Engineer: A phenylalanine on a helix marks the site on this target, a gene transfer agent family protein from Hyphomicrobiales.

The target sequence is: MMRDARIEQPFGDGIYPFRLGYGQITELQEKCDCGPMRLLSRLQSGDWKIEDVFETVRIGLIGGGMEPKEALKLAGRYVKERPPLESHPLALAIVFAGLAGAPDETVGE

The binder, a nanobody numbered sequentially along its chain, starts as: QLQLVESGGGLVQAGGSMRLSCAASRNIRYYIMGWHRQAPGKQRELVAKILLDPPDYADSVKGRFTISRDNTKNTVYLQMNSLKVEDTAVYYCAALHVLRQKEYWGQGTQVTVSS

Here is the predicted structure of the unmutated complex.
Amino acid sequence: MMRDARIEQPFGDGIYPFRLGYGQITELQEKCDCGPMRLLSRLQSGDWKIEDVFETVRIGLIGGGMEPKEALKLAGRYVKERPPLESHPLALAIVFAGLAGAPDETVGE
Amino acid sequence: QLQLVESGGGLVQAGGSMRLSCAASRNIRYYIMGWHRQAPGKQRELVAKILLDPPDYADSVKGRFTISRDNTKNTVYLQMNSLKVEDTAVYYCAALHVLRQKEYWGQGTQVTVSS
């Protein structure tokens, strides 16, 4: 079974799909000025910047199918206008799933 | 239900070394694995955690303790070197599922460091 990096997570006012495909990873590397493994390391270790969280969420929404202007607006409202620690676990999940694939659904609960 | 069982604790002299193990009942790939400790009369504190390299450590143990994981054996380790009396505590293995944010804890293993 081919692993997909798409995850569905609560965020702001709803549940949204997030996905980091090749194009999303390329843009994320540019915005964060580092590769995705370094970004994951920063998110794990507490050395992250607020842009690491914001851009991961924004770009992940786009990869999940959201129109770019809508993703910018939603991430602005629920990441930029909120404490960054609220969205940090989501950013970590998005990057991890993008690198490792989403968990198998067959595990059950 | 993820079950965690710690082993490897006991009595050790200051300056000595000890290795703790934590066996998980199923795959740990999507879990942040960690070690916490609780000394008598104190609050439980994070010692180390790991999802992918590099791990994260409490300042009080940096350079002395090393966490590692073997996903093929569903096991996490804590190598403790240069032990101090203040490292005396019950050590707990913990797992946090990255997506579901669900936390699981072991029963703990006593580490006693004598001077």
């Amino acid at each position: 079974m081919m692993r997909d990096a798409r995850i569905e997570q609560p965020f702001g006012d709803g549940i949204y799909p997030f996905r980091l495909g090749y194009g999303q990873i390329t843009e994320l590397q540019e915005k964060c000025d580092c590769g995705p493994m370094r970004l994951l390391s920063r998110l794990q270790s507490g050395d992250w910047k607020i842009e690491d969280v914001f851009e991961t969420v924004r770009i992940g929404l786009i990869g999940g199918g959201m129109e770019p202007k809508e993703a910018l607006k939603l991430a602005g409202r629920y990441v930029k206008e909120r404490p960054p620690l609220e969205s940090h676990p989501l950013a970590l999940a998005i990057v991890f799933a993008g690198l490792a694939g989403a968990p198998d659904e067959t595990v059950g609960e | 239900q993820l079950q965690l069982v710690e082993s490897g604790g006991g009595l050790v002299q200051a300056g000595g070394s000890m290795r703790l193990s934590c066996a998980a009942s199923r795959n740990i790939r999507y879990y942040i694995m960690g070690w916490h400790r609780q000394a008598p009369g104190k609050q439980r504190e994070l010692v180390a955690k790991i999802l992918l390299d590099p791990p994260d450590y409490a300042d009080s143990v940096k350079g002395r303790f090393t966490i590692s994981r073997d996903n093929t054996k569903n096991t996490v380790y804590l190598q403790m070197n240069s032990l101090k009396v203040e490292d005396t505590a019950v050590y707990y293995c913990a797992a946090l599922h990255v997506l579901r944010q669900k936390e699981y804890w072991g029963q703990g293993t006593q580490v006693t460091v004598s001077s």

Analyst: Every structure and outcome here is computed, and none is confirmed by experiment. Each round is compared with the parent, the best design so far.

Engineer: The starting binder has no reliable pose, so its CDR1 residue Y30 has no assignable contacts. Judge Y30→W: does binding drop?

Analyst: No, predicted binding climbs, and this becomes the parent. W30 rests against target A93, F96, A97, A102 and P103 and hydrogen-bonds to the G101 backbone. The broad indole probably anchors an otherwise unsettled binder on this nonpolar patch.

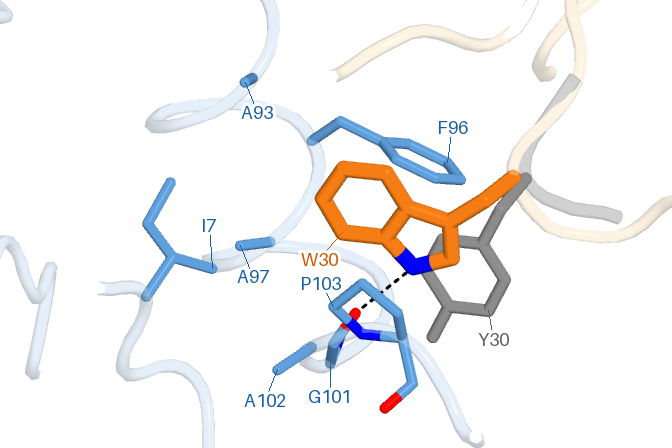
Y30→W, with the old side chain gray, the new one orange, and target residues including F96, G101 and P103 blue. Here and below, any dashes link polar atoms that lie close in one sampled model; the text follows the consensus of the predictions, so the two can differ.

Engineer: I'm thinking about I32→N in the binder's CDR1, where isoleucine only grazes target L92. Worth it?

Analyst: Probably not; binding is predicted to fall, so I32 stays. N32 just brushes target Q44, perhaps leaving its amide without a good partner in this parent.

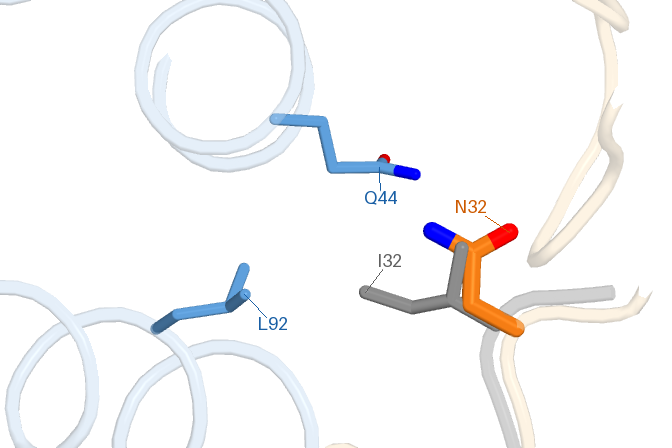
I32→N with target Q44 and L92.

Engineer: Binder W30 covers the target's F96 patch, while I50 in CDR2 skims target Q44. Would W30→M with I50→R be considered affinity-maturing?

Analyst: No, the pair sharply erodes predicted affinity and is dropped. No reliable pose remains. Losing the indole or adding a charge could be responsible, but this round cannot separate them.

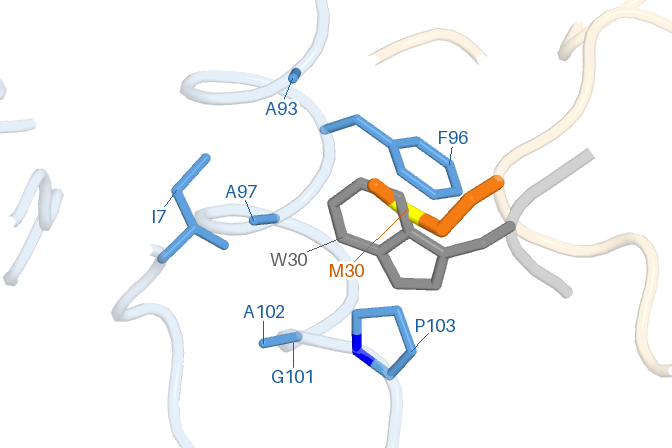
W30→M with target residues including A93, F96 and P103.

Engineer: Binder P54 in CDR2 lightly touches target S41. Judge P54→Y: does binding drop?

Analyst: Yes, it is predicted to drop, and the parent stands. Y54 leans on target S41, while binder K49 and L51 gain contact with target Q44 and L40, respectively. These added contacts don't explain the loss.

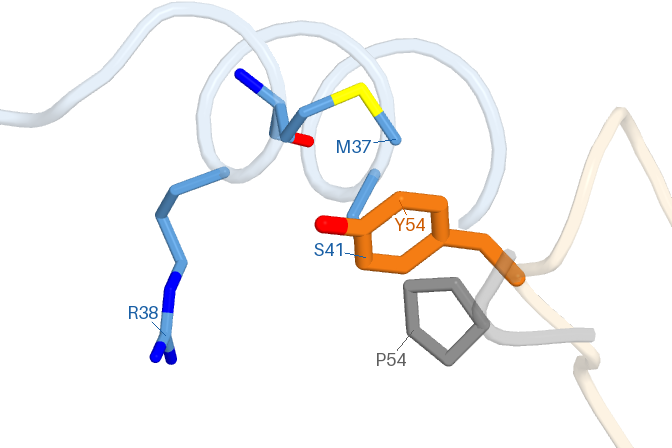
P54→Y with target M37, R38 and S41.

Engineer: What about W30→V alone, replacing the binder's ring against target F96 and P103? Worth it?

Analyst: Probably not; binding is predicted to fall steeply, so W30 stays. The binder again lacks a dependable pose. Valine is presumably too short to supply the packing this parent relies on.

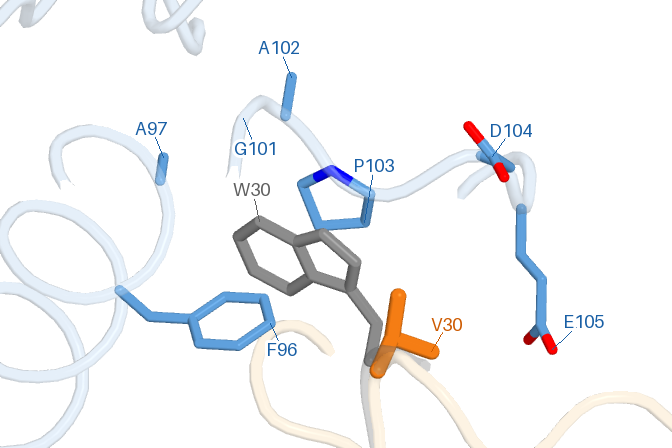
W30→V with target residues including F96, A102 and P103.

Engineer: Would P54→L, at the binder proline that grazes target S41, count as affinity-maturing?

Analyst: Yes, it matures affinity in the predictions and is carried forward. L54 nestles against target M37, L40 and S41, and its backbone hydrogen-bonds to Q44. Binder K49 and L51 gain the same contacts as with tyrosine. Binder R29 loses its hydrogen bond to the target's A102 backbone and its salt bridge to D104, but escapes the like charge of R3. Leucine likely fits this helical surface better than a ring does.

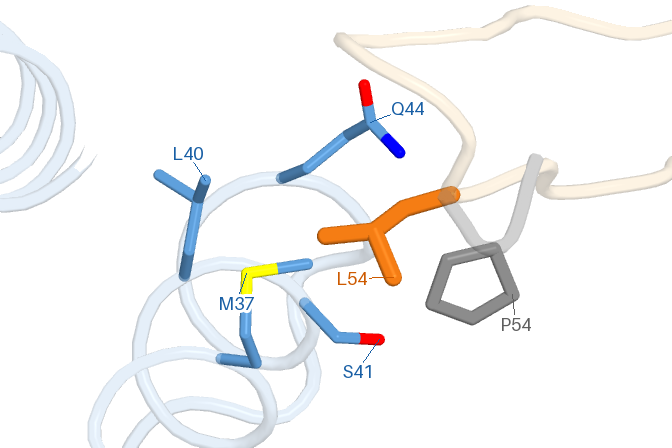
P54→L with target M37, L40, S41 and Q44.

Engineer: Binder L52 in CDR2 lies against target F96. Judge L52→H: does binding drop?

Analyst: No, modelled binding holds steady, and the parent keeps L52. Histidine also meets target F96, so either side chain seems able to cover that ring.

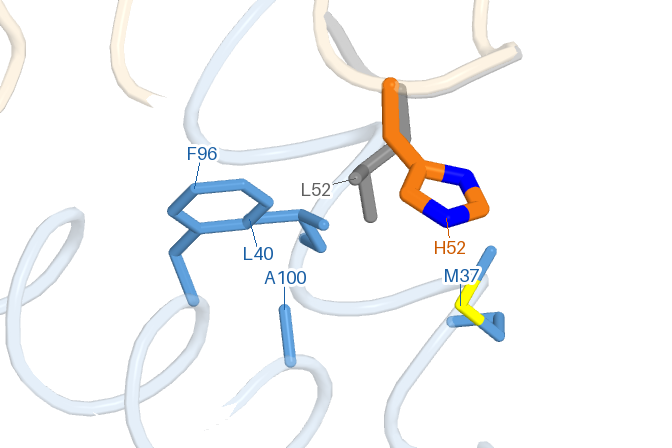
L52→H with target M37, L40, F96 and A100.

Engineer: Binder I32 now brushes target Q44 as well as L92. Is I32→N worth it on this parent?

Analyst: Probably, yes. A gain in binding is predicted, and N32 joins the parent. Its amide now hydrogen-bonds to target Q44. Binder L51 gives up target L40 and a backbone hydrogen bond to Q44, and meets L92. The same mutation hurt before P54→L, which suggests that leucine positions the binder so the amides can pair.

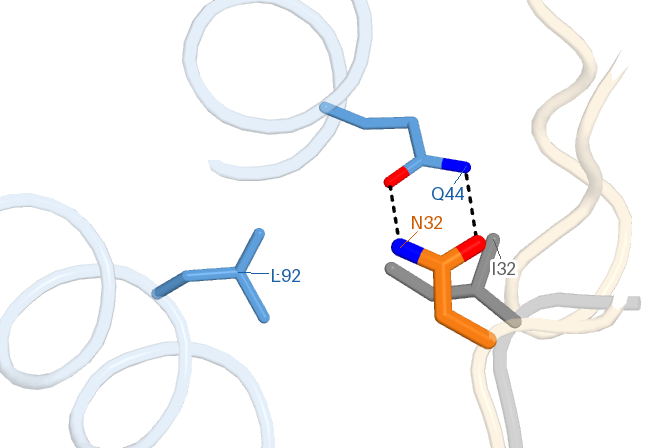
I32→N with target Q44 and L92.

Engineer: Binder L54 contacts target M37, L40 and S41, with its backbone bonded to Q44. Would L54→H be affinity-maturing?

Analyst: No, it severely erodes predicted affinity, so L54 stays. Of those partners, histidine keeps only M37. New contacts from binder L51 to target Q44 and binder L99 to target A93 don't compensate. As with tyrosine, a flat ring with a polar group seems a poor fit.

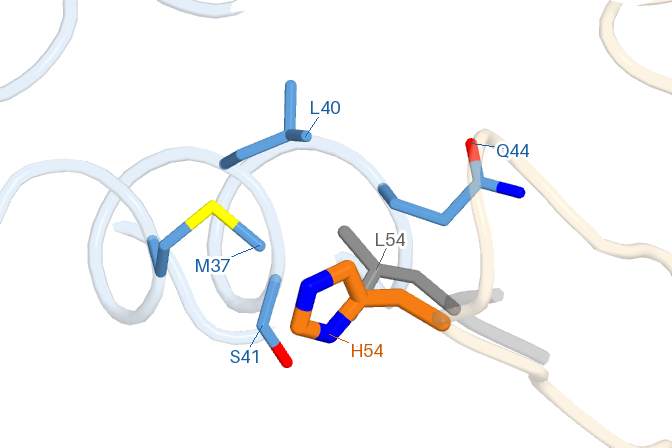
L54→H with target M37, L40, S41 and Q44.

Engineer: Binder W30 now touches target M2, F96, A102 and P103, while R100 in CDR3 has no consistent partner. Judge W30→I with R100→Y: does binding drop?

Analyst: No, it is expected to hold steady, and neither mutation is kept. I30 meets target P103 and E105, binder Y100 finds no lasting contact, and binder R29 hydrogen-bonds to the target's A100 backbone. Perhaps the indole matters less with binder L54 and N32 in place, though the paired mutations obscure their separate effects.

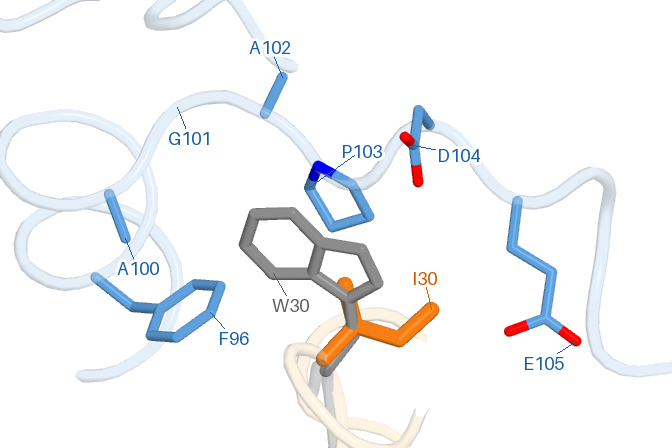
W30→I with target residues including F96, P103 and E105.

Engineer: I'm considering D56→H in the binder's CDR2, where aspartate rests on target S45. Worth it?

Analyst: Not for binding; no change is expected, so D56 stays. Histidine still rests on target S45. The binder's Q1 backbone gains a hydrogen bond to target E109, and binder L51 regains target L40, without evident benefit.

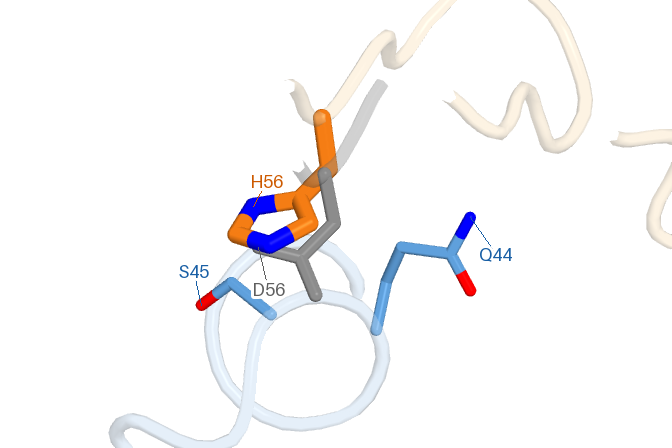
D56→H with target Q44 and S45.

Engineer: Binder L51 in CDR2 sits against target L92 and F96. Would L51→N mature affinity?

Analyst: No, computed affinity erodes badly, and L51 stays. The variant has no trustworthy pose. Asparagine is close to leucine in size, so its polarity beside those hydrophobic residues is the likely problem.

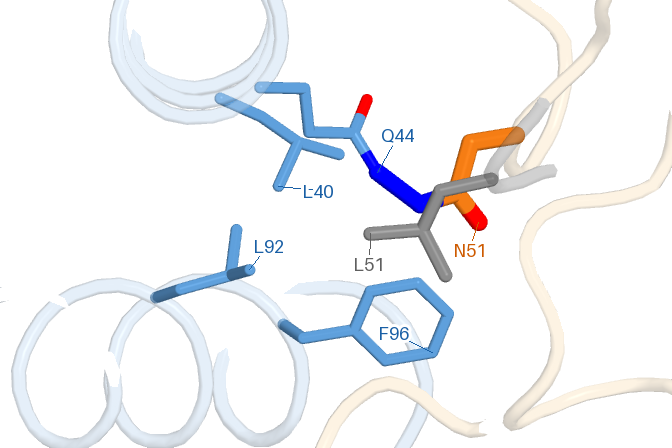
L51→N with target L40, Q44, L92 and F96.

Engineer: Binder W30 still touches target M2, F96, A102 and P103, and L99 in CDR3 touches target I7, Q9 and P103. Judge W30→S with L99→Q: does binding drop?

Analyst: No, predicted binding climbs, and both enter the parent. The pose shifts. S30 sits against target P103 and D104, hydrogen-bonding to the aspartate's backbone and side chain. Q99 keeps target I7 and P103 and adds hydrogen bonds to the E8 backbone and to Q9. Binder R29 bonds to the target's A100 and A102 backbones, although it nears the positive R3. Polar contacts along the loop and strand plausibly replace the indole's packing, but neither mutation can be credited alone.

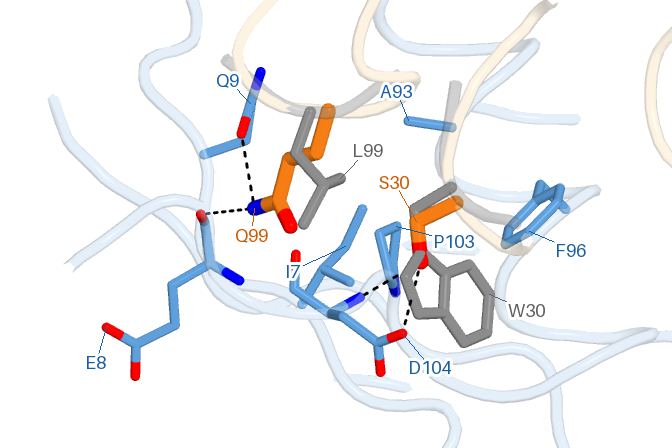
W30→S and L99→Q with target residues including E8, Q9, P103 and D104.

Engineer: Binder D56 still rests on target S45. Is D56→S worth it?

Analyst: Not for binding; no change is predicted, and the parent stands. Serine only skims target Q44 and S45. Together with the histidine result, that suggests the negative charge contributes little.

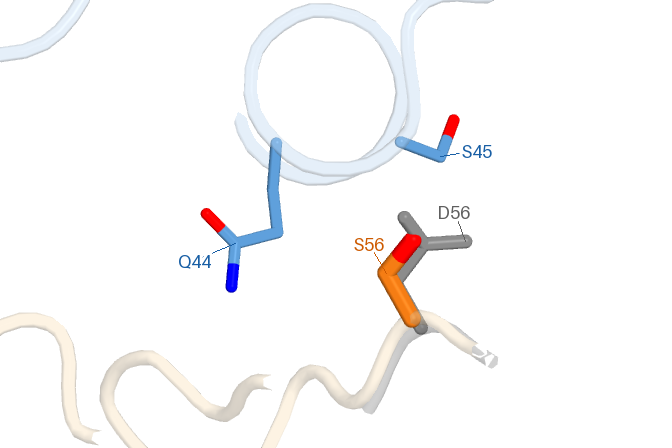
D56→S with target Q44 and S45.

Engineer: Binder I50 makes glancing contact with target Q44. Would I50→V be considered affinity-maturing?

Analyst: No, predicted affinity stays flat, and I50 remains. Valine grazes target Q44 too, so the extra carbon apparently does little.

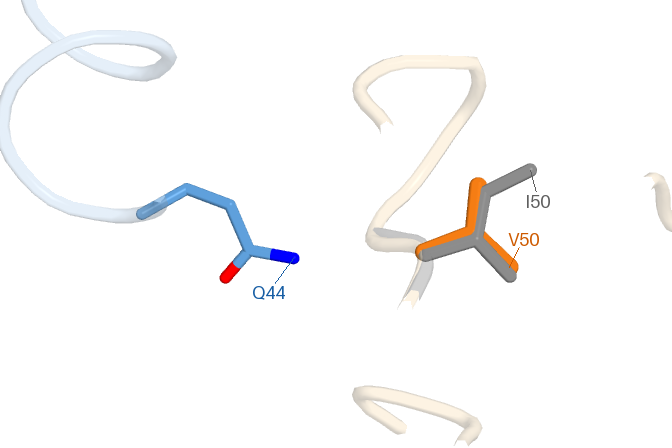
I50→V with target Q44.

Engineer: Binder S30 touches target P103 and bonds to D104, while V98 in CDR3 sits against target L92, A93, F96 and P103. Judge S30→Y with V98→L: does binding drop?

Analyst: Yes, predicted binding drops sharply, and the pair is discarded. Y30 contacts target F96 and P103 but loses the D104 hydrogen bonds, and L98 loses target P103. Binder R29 moves away from target R3 but forfeits its A102 backbone bond and D104 salt bridge, while binder L51 gains target L40 and Q44. The added bulk may disturb the fit against the target's loop, though either mutation could be responsible.

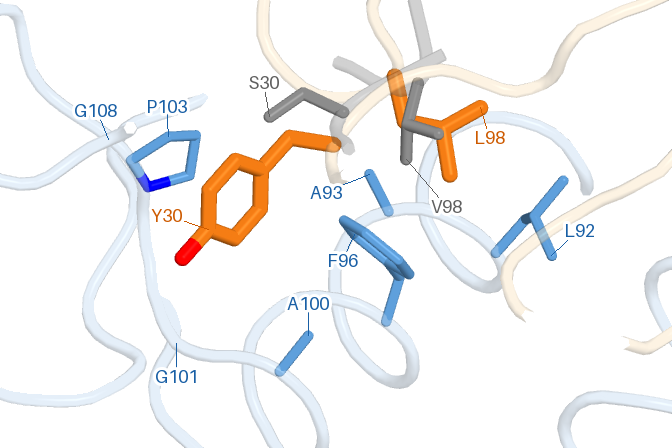
S30→Y and V98→L with target residues including L92, A93, F96 and P103.

Engineer: Which design ranks best overall?

Analyst: The one carrying Y30→S, I32→N, P54→L and L99→Q relative to the start. It is predicted to bind far better, with a confidently modelled interface.

Its sequence is: QLQLVESGGGLVQAGGSMRLSCAASRNIRSYNMGWHRQAPGKQRELVAKILLDLPDYADSVKGRFTISRDNTKNTVYLQMNSLKVEDTAVYYCAALHVQRQKEYWGQGTQVTVSS

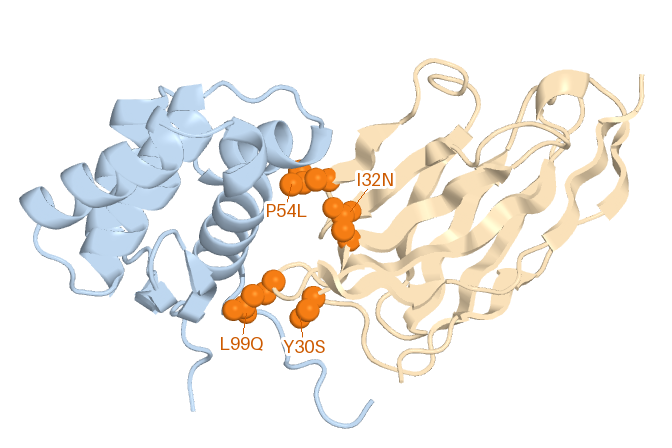
The whole final complex, with the target pale blue, the binder pale orange, and side chains that differ from the start as orange spheres.

Engineer: What does this target want from a binder?

Analyst: The predictions favor aliphatic side chains against its helices: binder L54 on target M37, L40 and S41, and binder L51 and V98 on target L92 and F96. Beside these, they favor binder N32 bonding to target Q44, provided L54 is present, with binder K49 also engaging that glutamine.

Along the target's loop and strand, they favor polar partners. Binder S30 and Q99, supported only as a pair, bond to target D104 and to E8 and Q9, respectively. Binder R29 and H97 also hold the loop around target D104. Binder positions 50, 52 and 56 tolerate the single mutations tried, without gain.

The predictions argue against asparagine at binder position 51, tyrosine or histidine at 54, and the pairs W30→M with I50→R and S30→Y with V98→L. Position 30 depends on context: tryptophan helps the unsettled binder, and smaller residues are accommodated only in designs with better contacts elsewhere.